# Mutations at a nanobody interface with ribosomal protein uS5

An arginine projects from a helix of the target, small ribosomal subunit protein uS5 from Nitrososphaerota, and places a positive charge beside a largely hydrophobic patch. The binder modelled against this site is a nanobody. All structures and all changes in binding described here come from computation, and none has been checked by experiment.

Target sequence: MPDLKSEVVDVGIIQKMTANGQSTRFKAMVAVGDKNGWLGIGKGKSKQMRIAIEKATNQAFLNVNPIKLGCGSWECRCDEKHSVPFKVNGKGGSVRIEIIPAPRGLGLVAGGKIKRLLELAGLKDAWTTAKGSTNTMNSTSQAVLDCLKHTFSQG

Starting nanobody: QVQLQESGGGSVQAGGSLRLSCVASGSISYILLMDWYRQAPGKQRELVAGIDSAGDITYGDFVKGRFTISRDNAKNTVYLQMDSLKPEDTAVYYCAALILTRYDYIPRYWGHGTQVTVSS

The predicted pose of the binder on its target:
């Protein structure tokens, strides 16, 4: 069985004024991955922070997707599964992300939020570019997942 | 940038008490959740207690009323009062938190842990 690890990758507070005063709810986003080609992302909301995390975690495990890892770098040409097999593009809302194969040892050239998701998925080496409001985690995570799903497409 | 520091661990005889403290420091905008976990050698890390910013408290099933979590929001500190300690409570106790900052991308933070040893 793959050793799927979960991590909280985003949190927030939702506050509304009601007839009975202020209502507070918590939101969480959880990513699960095995660092070997599986990634899932889930969201949850609750009046209790721990329950929001539990809901997000359960959704993430239900949404685990396979990702095709490989070596698409012209400089490396190895048989190791350390990068993407070819350049992939993805979108989420206004966010557009491109993931480009890289040689062994380069590491992930990505913003922190994108980098963490790619690490959980098992990518070790890649260049990335991003456009749009990448500080919005919902759109960013959708764009990353879209990229990774395209690893099973012809490049 | 954000650090969690545990204190209050040590050795005690069965039936005794200890009070653990965890102080969060650094560039903190908002603390959403503060937890205590423990891990004994060869065992998985398990939740002992947690308290969120709304004041909701969760205890692990094994606690059975023996431990009490509390907080001091002015000092960004959470406490764990441990009473009626048993040898099976021997473990490293870790503070963990979900903290909003302006600069960090991952909101989860862990302390380095404090040893609790309960002898019969």
């Amino acid at each position: 069985m793959p050793d799927l690890k979960s991590e909280v990758v985003d949190v927030g507070i939702i506050q509304k004024m009601t007839a009975n005063g202020q209502s507070t709810r918590f939101k969480a986003m959880v990513a699960v991955g095995d660092k070997n080609g599986w990634l899932g992302i889930g969201k949850g909301k609750s009046k209790q922070m721990r329950i929001a995390i539990e809901k997000a975690t359960n959704q993430a495990f239900l949404n685990v997707n396979p990702i095709k890892l490989g070596c698409g770098s012209w400089e490396c040409r190895c048989d190791e599964k350390h990068s993407v097999p070819f350049k992939v593009n993805g979108k989420g809302g206004s966010v557009r992300i491109e993931i480009i194969p890289a040689p062994r040892g380069l590491g992930l050239v990505a913003g922190g939020k994108i980098k963490r998701l790619l690490e959980l998925a098992g990518l070790k080496d890649a260049w990335t570019t991003a456009k749009g409001s990448t500080n919005t985690m919902n759109s960013t995570s959708q764009a990353v997942l879209d990229c990774l799903k395209h690893t099973f497409s012809q490049g | 940038q954000v650090q969690l520091q545990e204190s209050g661990g040590g050795s005690v005889q069965a039936g005794g008490s200890l009070r653990l403290s965890c102080v969060a420091s650094g560039s903190i905008s908002y603390i959403l959740l503060m937890d205590w976990y423990r891990q004994a050698p060869g065992k998985q890390r398990e939740l002992v207690a947690g308290i969120d910013s709304a004041g909701d408290i969760t205890y692990g099933d094994f606690v059975k009323g023996r431990f009490t979590i509390s907080r001091d929001n002015a000092k960004n500190t959470v406490y764990l009062q441990m009473d009626s300690l048993k040898p099976e409570d021997t473990a490293v106790y870790y503070c963990a938190a979900l903290i909003l900052t302006r600069y960090d991308y991952i909101p989860r933070y862990w302390g380095h842990g404090t040893q609790v040893t309960v002898s019969s």

Residues are numbered sequentially along each chain, not by an antibody scheme. In the starting model, target R50 forms a salt bridge with binder D35 and is flanked by binder L33, L47 and T58. Binder L32 and L98 cover hydrophobic surface around target M49, while CDR3 reaches the target strand bearing V8 and V11 and the helix bearing G112 and R116. Each trial modifies the best design so far and is compared with it.

## Trial 1: P to F at position 107

Changing P to F at position 107, in CDR3, sends computed binding up. The proline lies against target V8, V9 and V11, whereas the phenylalanine rests on target R116. Binder I106 gains contact with target V8 and a backbone hydrogen bond to R116, while binder D56 draws away from target Q48. An aromatic ring suits the flat end of an arginine, and removing proline may also let the loop settle differently. The mutation is kept.

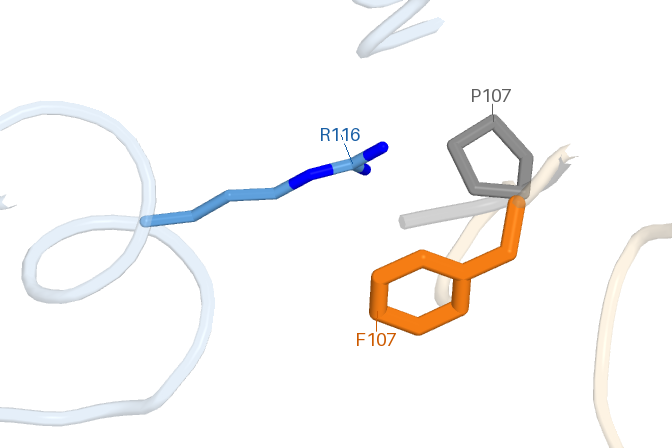
P to F at position 107 beside target R116, with the old binder laid onto the new pose, the old side chain in gray, the new one in orange and the target in blue. Each close-up shows one of several predicted models, with close polar atoms joined by dashes; the text follows the consensus of the predictions, so the two can differ.

## Trial 2: I to F at position 106

The predicted effect of I to F at position 106 is negative. Phenylalanine retains the isoleucine's contacts with target V8, D10 and V11 and its backbone hydrogen bond to target R116, and also reaches V9. The contacts do not explain the loss, though the ring may be awkwardly bulky here. Isoleucine stays.

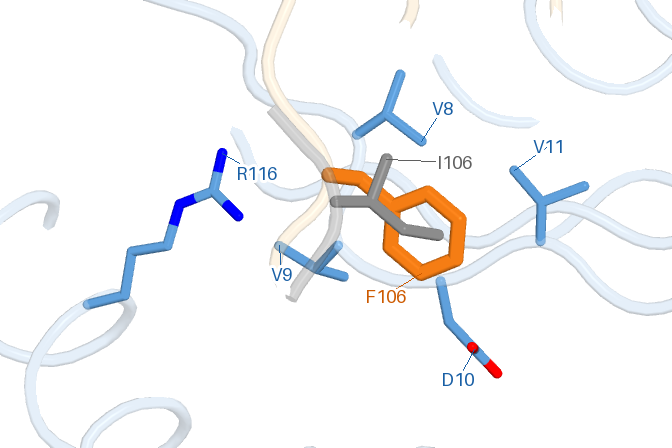
I to F at position 106, with target V8, V9, D10, V11 and R116.

## Trial 3: D to N at position 35

With D to N at position 35, in CDR1, computed binding goes down sharply. The aspartate pairs with target R50, and the asparagine variant cannot be placed reliably on the target. Since the two side chains are close in size and shape, the missing negative charge is the likely cause. The mutation is discarded.

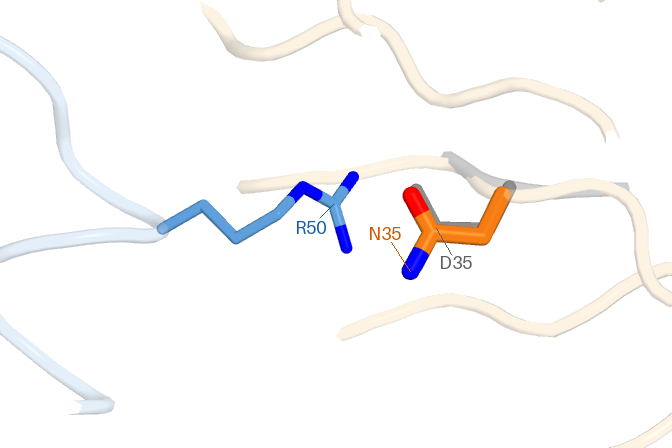
D to N at position 35 near target R50, with the variant laid onto the earlier design's pose.

## Trial 4: D to Q at position 104

Computed binding is essentially unchanged by D to Q at position 104. A salt bridge from CDR3 to target K113 gives way to a glancing contact. This charge pair seems to contribute little, perhaps because water competes well for both partners. The design keeps D104.

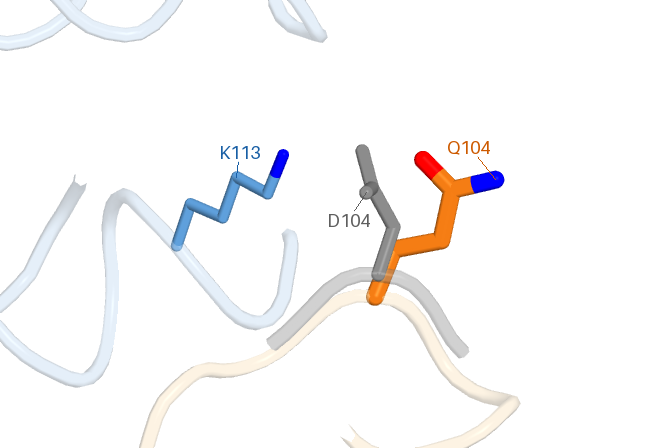
D to Q at position 104, with target K113.

## Trial 5: L to R at position 100 and F to Y at position 107

Together, L to R at position 100 and F to Y at position 107 have a positive predicted effect. The leucine has no lasting contact with the target at this stage, while the longer, polar arginine donates a hydrogen bond to the backbone of target V11. Tyrosine lies against target R116 as phenylalanine does. The new hydrogen bond is a plausible contributor, but neither mutation is tested alone. Both are carried forward.

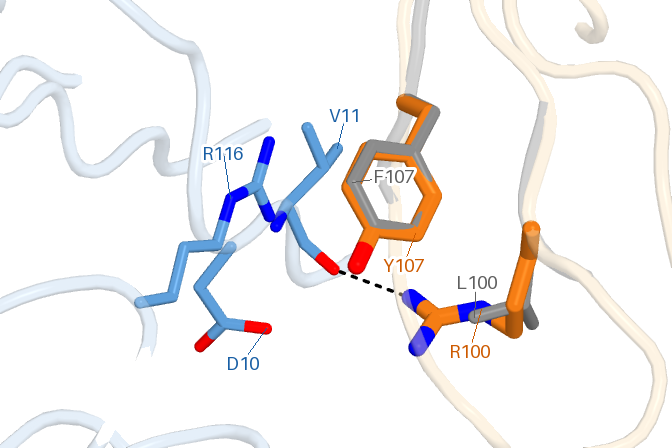
L to R at position 100 and F to Y at position 107, with target D10, V11 and R116.

## Trial 6: L to S at position 98

A large drop in computed binding follows L to S at position 98, in CDR3. Leucine makes hydrophobic contact with target V8, and the small, polar serine finds no stable partner. Binder R108 also comes close to the like charge of target R50. Lost packing and added repulsion could both contribute, and L98 is retained.

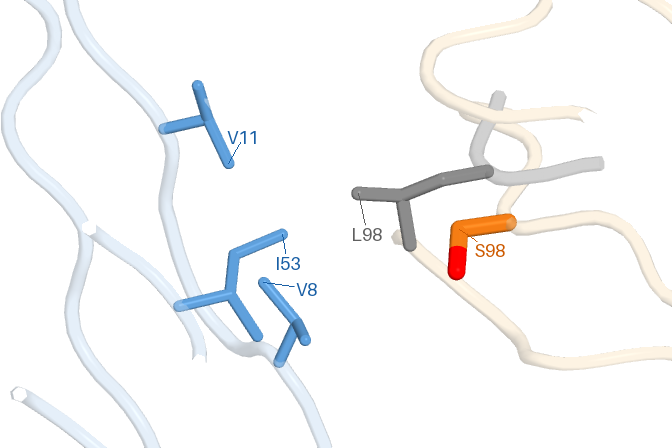
L to S at position 98, with target V8, V11 and I53.

## Trial 7: R to H at position 108

The mutation R to H at position 108 leaves computed binding about level. Either side chain only grazes target V8, which suggests that this CDR3 position is peripheral to the interface. Arginine remains.

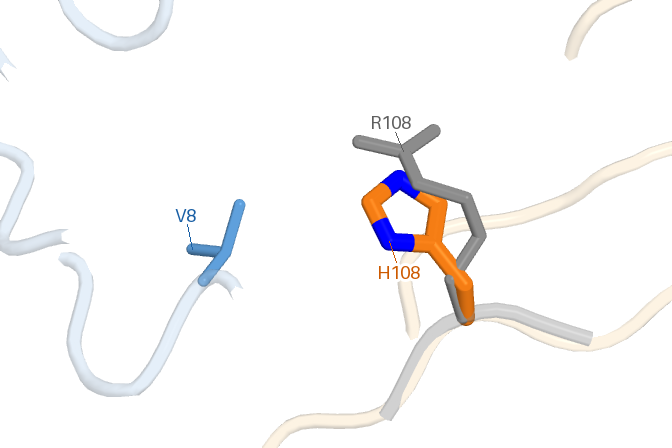
R to H at position 108, with target V8.

## Trial 8: G to R at position 50

For G to R at position 50 of the binder, in CDR2, the predicted effect is strongly negative. The glycine sits just within reach of the target's own R50, and the variant has no dependable bound model. A long, positive side chain here probably both crowds and repels the target arginine. Glycine is kept.

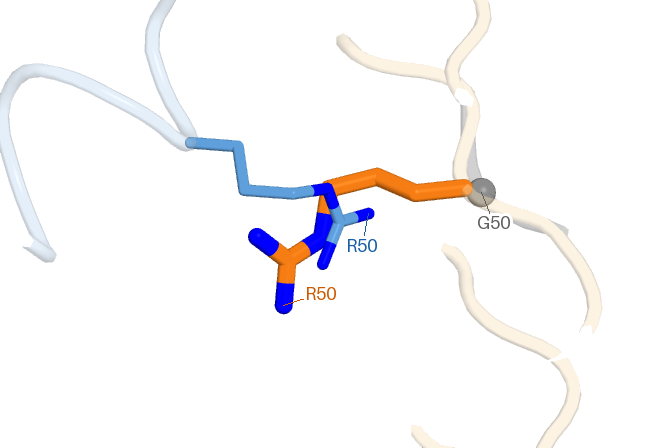
G to R at binder position 50 near target R50, with the variant laid onto the earlier design's pose.

## Trial 9: D to Q at position 56

Changing D to Q at position 56 makes little difference to computed binding. The CDR2 aspartate brushes the target loop residues K47 and Q48, and the longer glutamine lies more fully against Q48. Closer contact with this polar loop brings no evident benefit, and the mutation is not adopted.

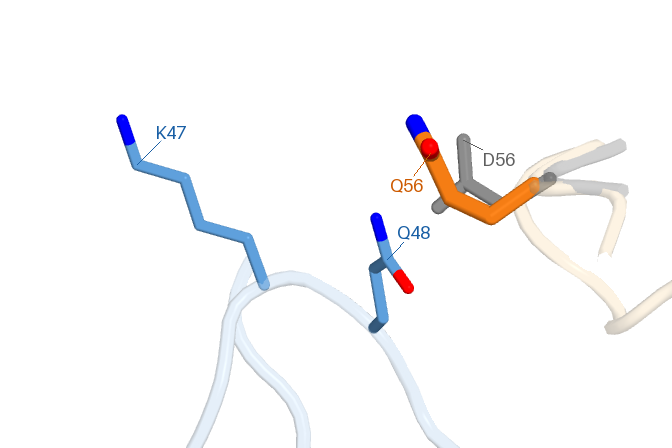
D to Q at position 56, with target K47 and Q48.

## Trial 10: I to M at position 106

Computed binding goes down with I to M at position 106. Both residues touch target D10 and V11 and make the backbone hydrogen bond to target R116, so the contacts offer no explanation. Methionine, like phenylalanine, lacks isoleucine's β-branch, a fork next to the backbone that may help hold the loop in shape. The mutation is set aside.

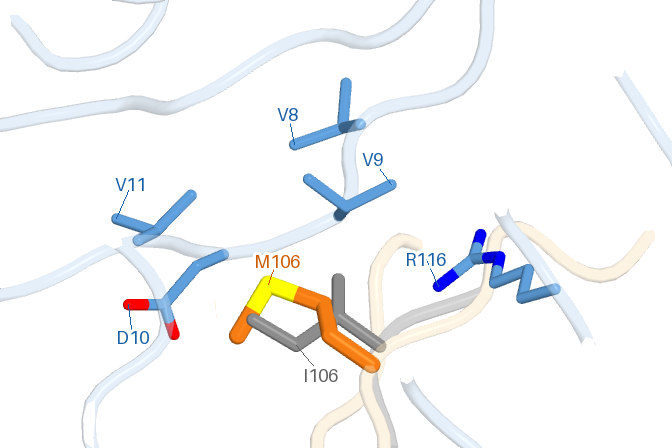
I to M at position 106, with target V8, V9, D10, V11 and R116.

## Trial 11: I to V at position 106

With I to V at position 106, computed binding goes up. Valine gives up contact with target V11 but keeps D10 and the backbone hydrogen bond to R116. Elsewhere, binder R100 gains a salt bridge with target D10, and binder D52 comes against target F26. Valine may preserve the β-branched shape while leaving room for neighboring interactions, a reading that also fits the phenylalanine and methionine results. This variant becomes the best design so far.

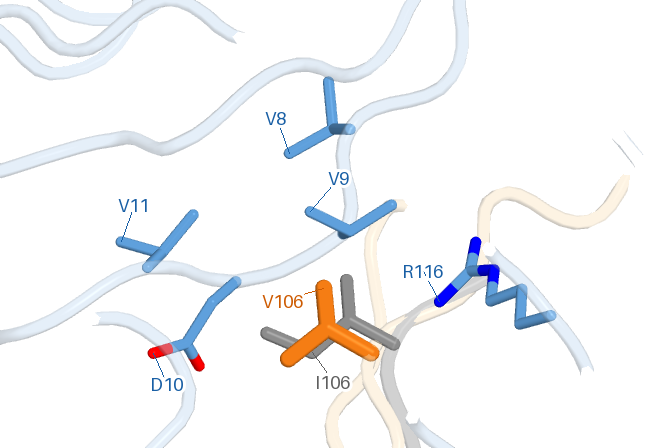
I to V at position 106, with target V8, V9, D10, V11 and R116.

## Trial 12: T to W at position 58 and R to L at position 100

Combining T to W at position 58 with R to L at position 100 has a negative predicted effect. The tryptophan in CDR2 still touches target R50, but binder D35 loses its salt bridge to that arginine, and binder L33 shifts from it to target M49. The leucine loses both the salt bridge to target D10 and the hydrogen bond to the V11 backbone. Crowding around target R50, the lost strand contacts, or both could be responsible. Neither mutation is kept.

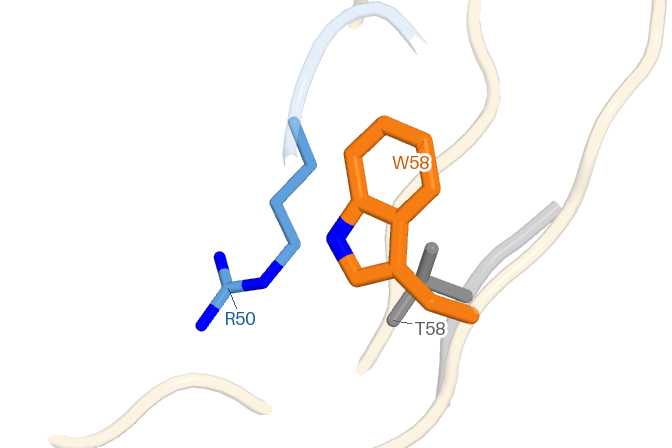
T to W at position 58, with target R50.

## Trial 13: Y to T at position 30 and R to S at position 100

The pair Y to T at position 30 and R to S at position 100 brings computed binding down. The CDR1 tyrosine leans on target I13 and the arginine engages target D10 and V11, but neither shorter replacement holds a contact. The salt bridge between binder D104 and target K113 also disappears. Reduced reach is a reasonable explanation, although the cost cannot be divided between the mutations. Both are dropped.

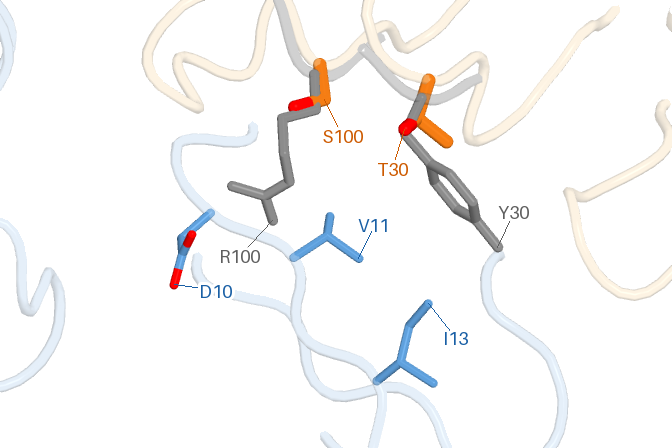
Y to T at position 30 and R to S at position 100, with target D10, V11 and I13.

## Trial 14: L to K at position 32

The mutation L to K at position 32, in CDR1, lowers computed binding steeply. Leucine nestles against target V11 and M49, whereas the lysine variant has no well-defined position on the target. Burying a charge against these nonpolar side chains is probably costly. Leucine stays.

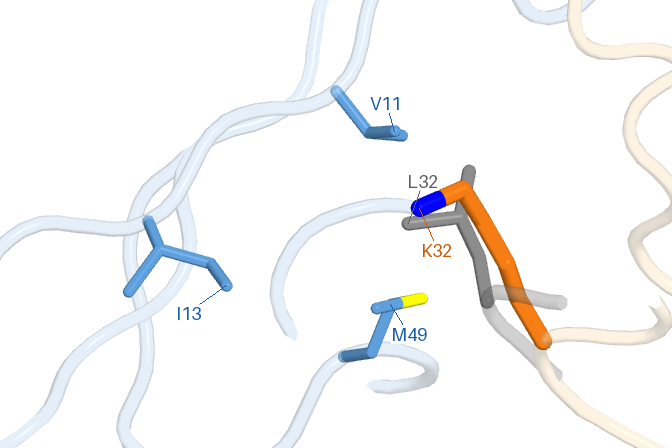
L to K at position 32, with target V11, I13 and M49.

## Trial 15: Y to D at position 105

The predicted effect of Y to D at position 105 is roughly neutral. The CDR3 tyrosine covers target G112 and K113, while aspartate forms a salt bridge with K113. The two kinds of interaction may be of similar value here. The mutation is not carried forward.

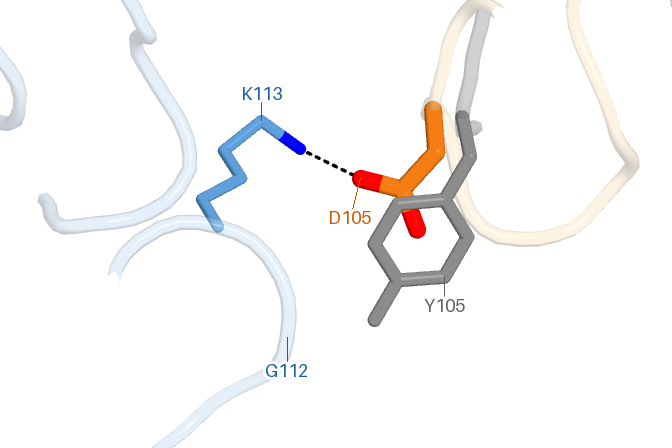
Y to D at position 105, with target G112 and K113.

## The final design and the target's preferences

The best design overall comes from trial 11, and its computed binding is far above that of the starting nanobody. Its net mutations all lie in CDR3: L to R at position 100, I to V at position 106 and P to Y at position 107. Its interface is predicted with confidence.

Final nanobody: QVQLQESGGGSVQAGGSLRLSCVASGSISYILLMDWYRQAPGKQRELVAGIDSAGDITYGDFVKGRFTISRDNAKNTVYLQMDSLKPEDTAVYYCAALIRTRYDYVYRYWGHGTQVTVSS

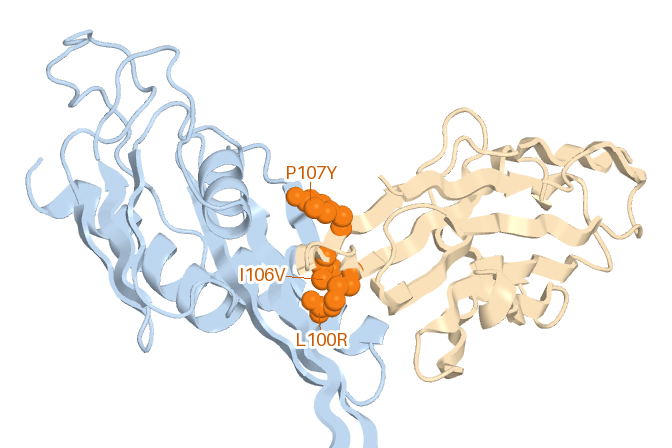
The whole final complex, with the target in pale blue, the binder in pale orange and the side chains that differ from the start as orange spheres.

The predictions favor a binder that meets target R50 with a negative charge at position 35 and leaves it room, as glycine does at binder position 50. They also favor hydrophobic side chains at binder positions 32 and 98, facing target V11, M49 and V8. The largest predicted losses come from neutralizing position 35, putting arginine at position 50, or replacing either leucine with a charged or small polar residue.

Along the target strand and beside target R116, the favored CDR3 has a small β-branched residue at position 106, an aromatic ring at 107 and an arginine at 100 that reaches target D10 and the V11 backbone. Support for binder R100, like that for Y30 and T58, comes only from paired mutations. Binder positions 56, 104, 105 and 108 tolerate the substitutions tried. An added contact or salt bridge does not by itself raise computed binding, and the predictions argue against long or bulky side chains at position 106 even when they preserve the existing contacts.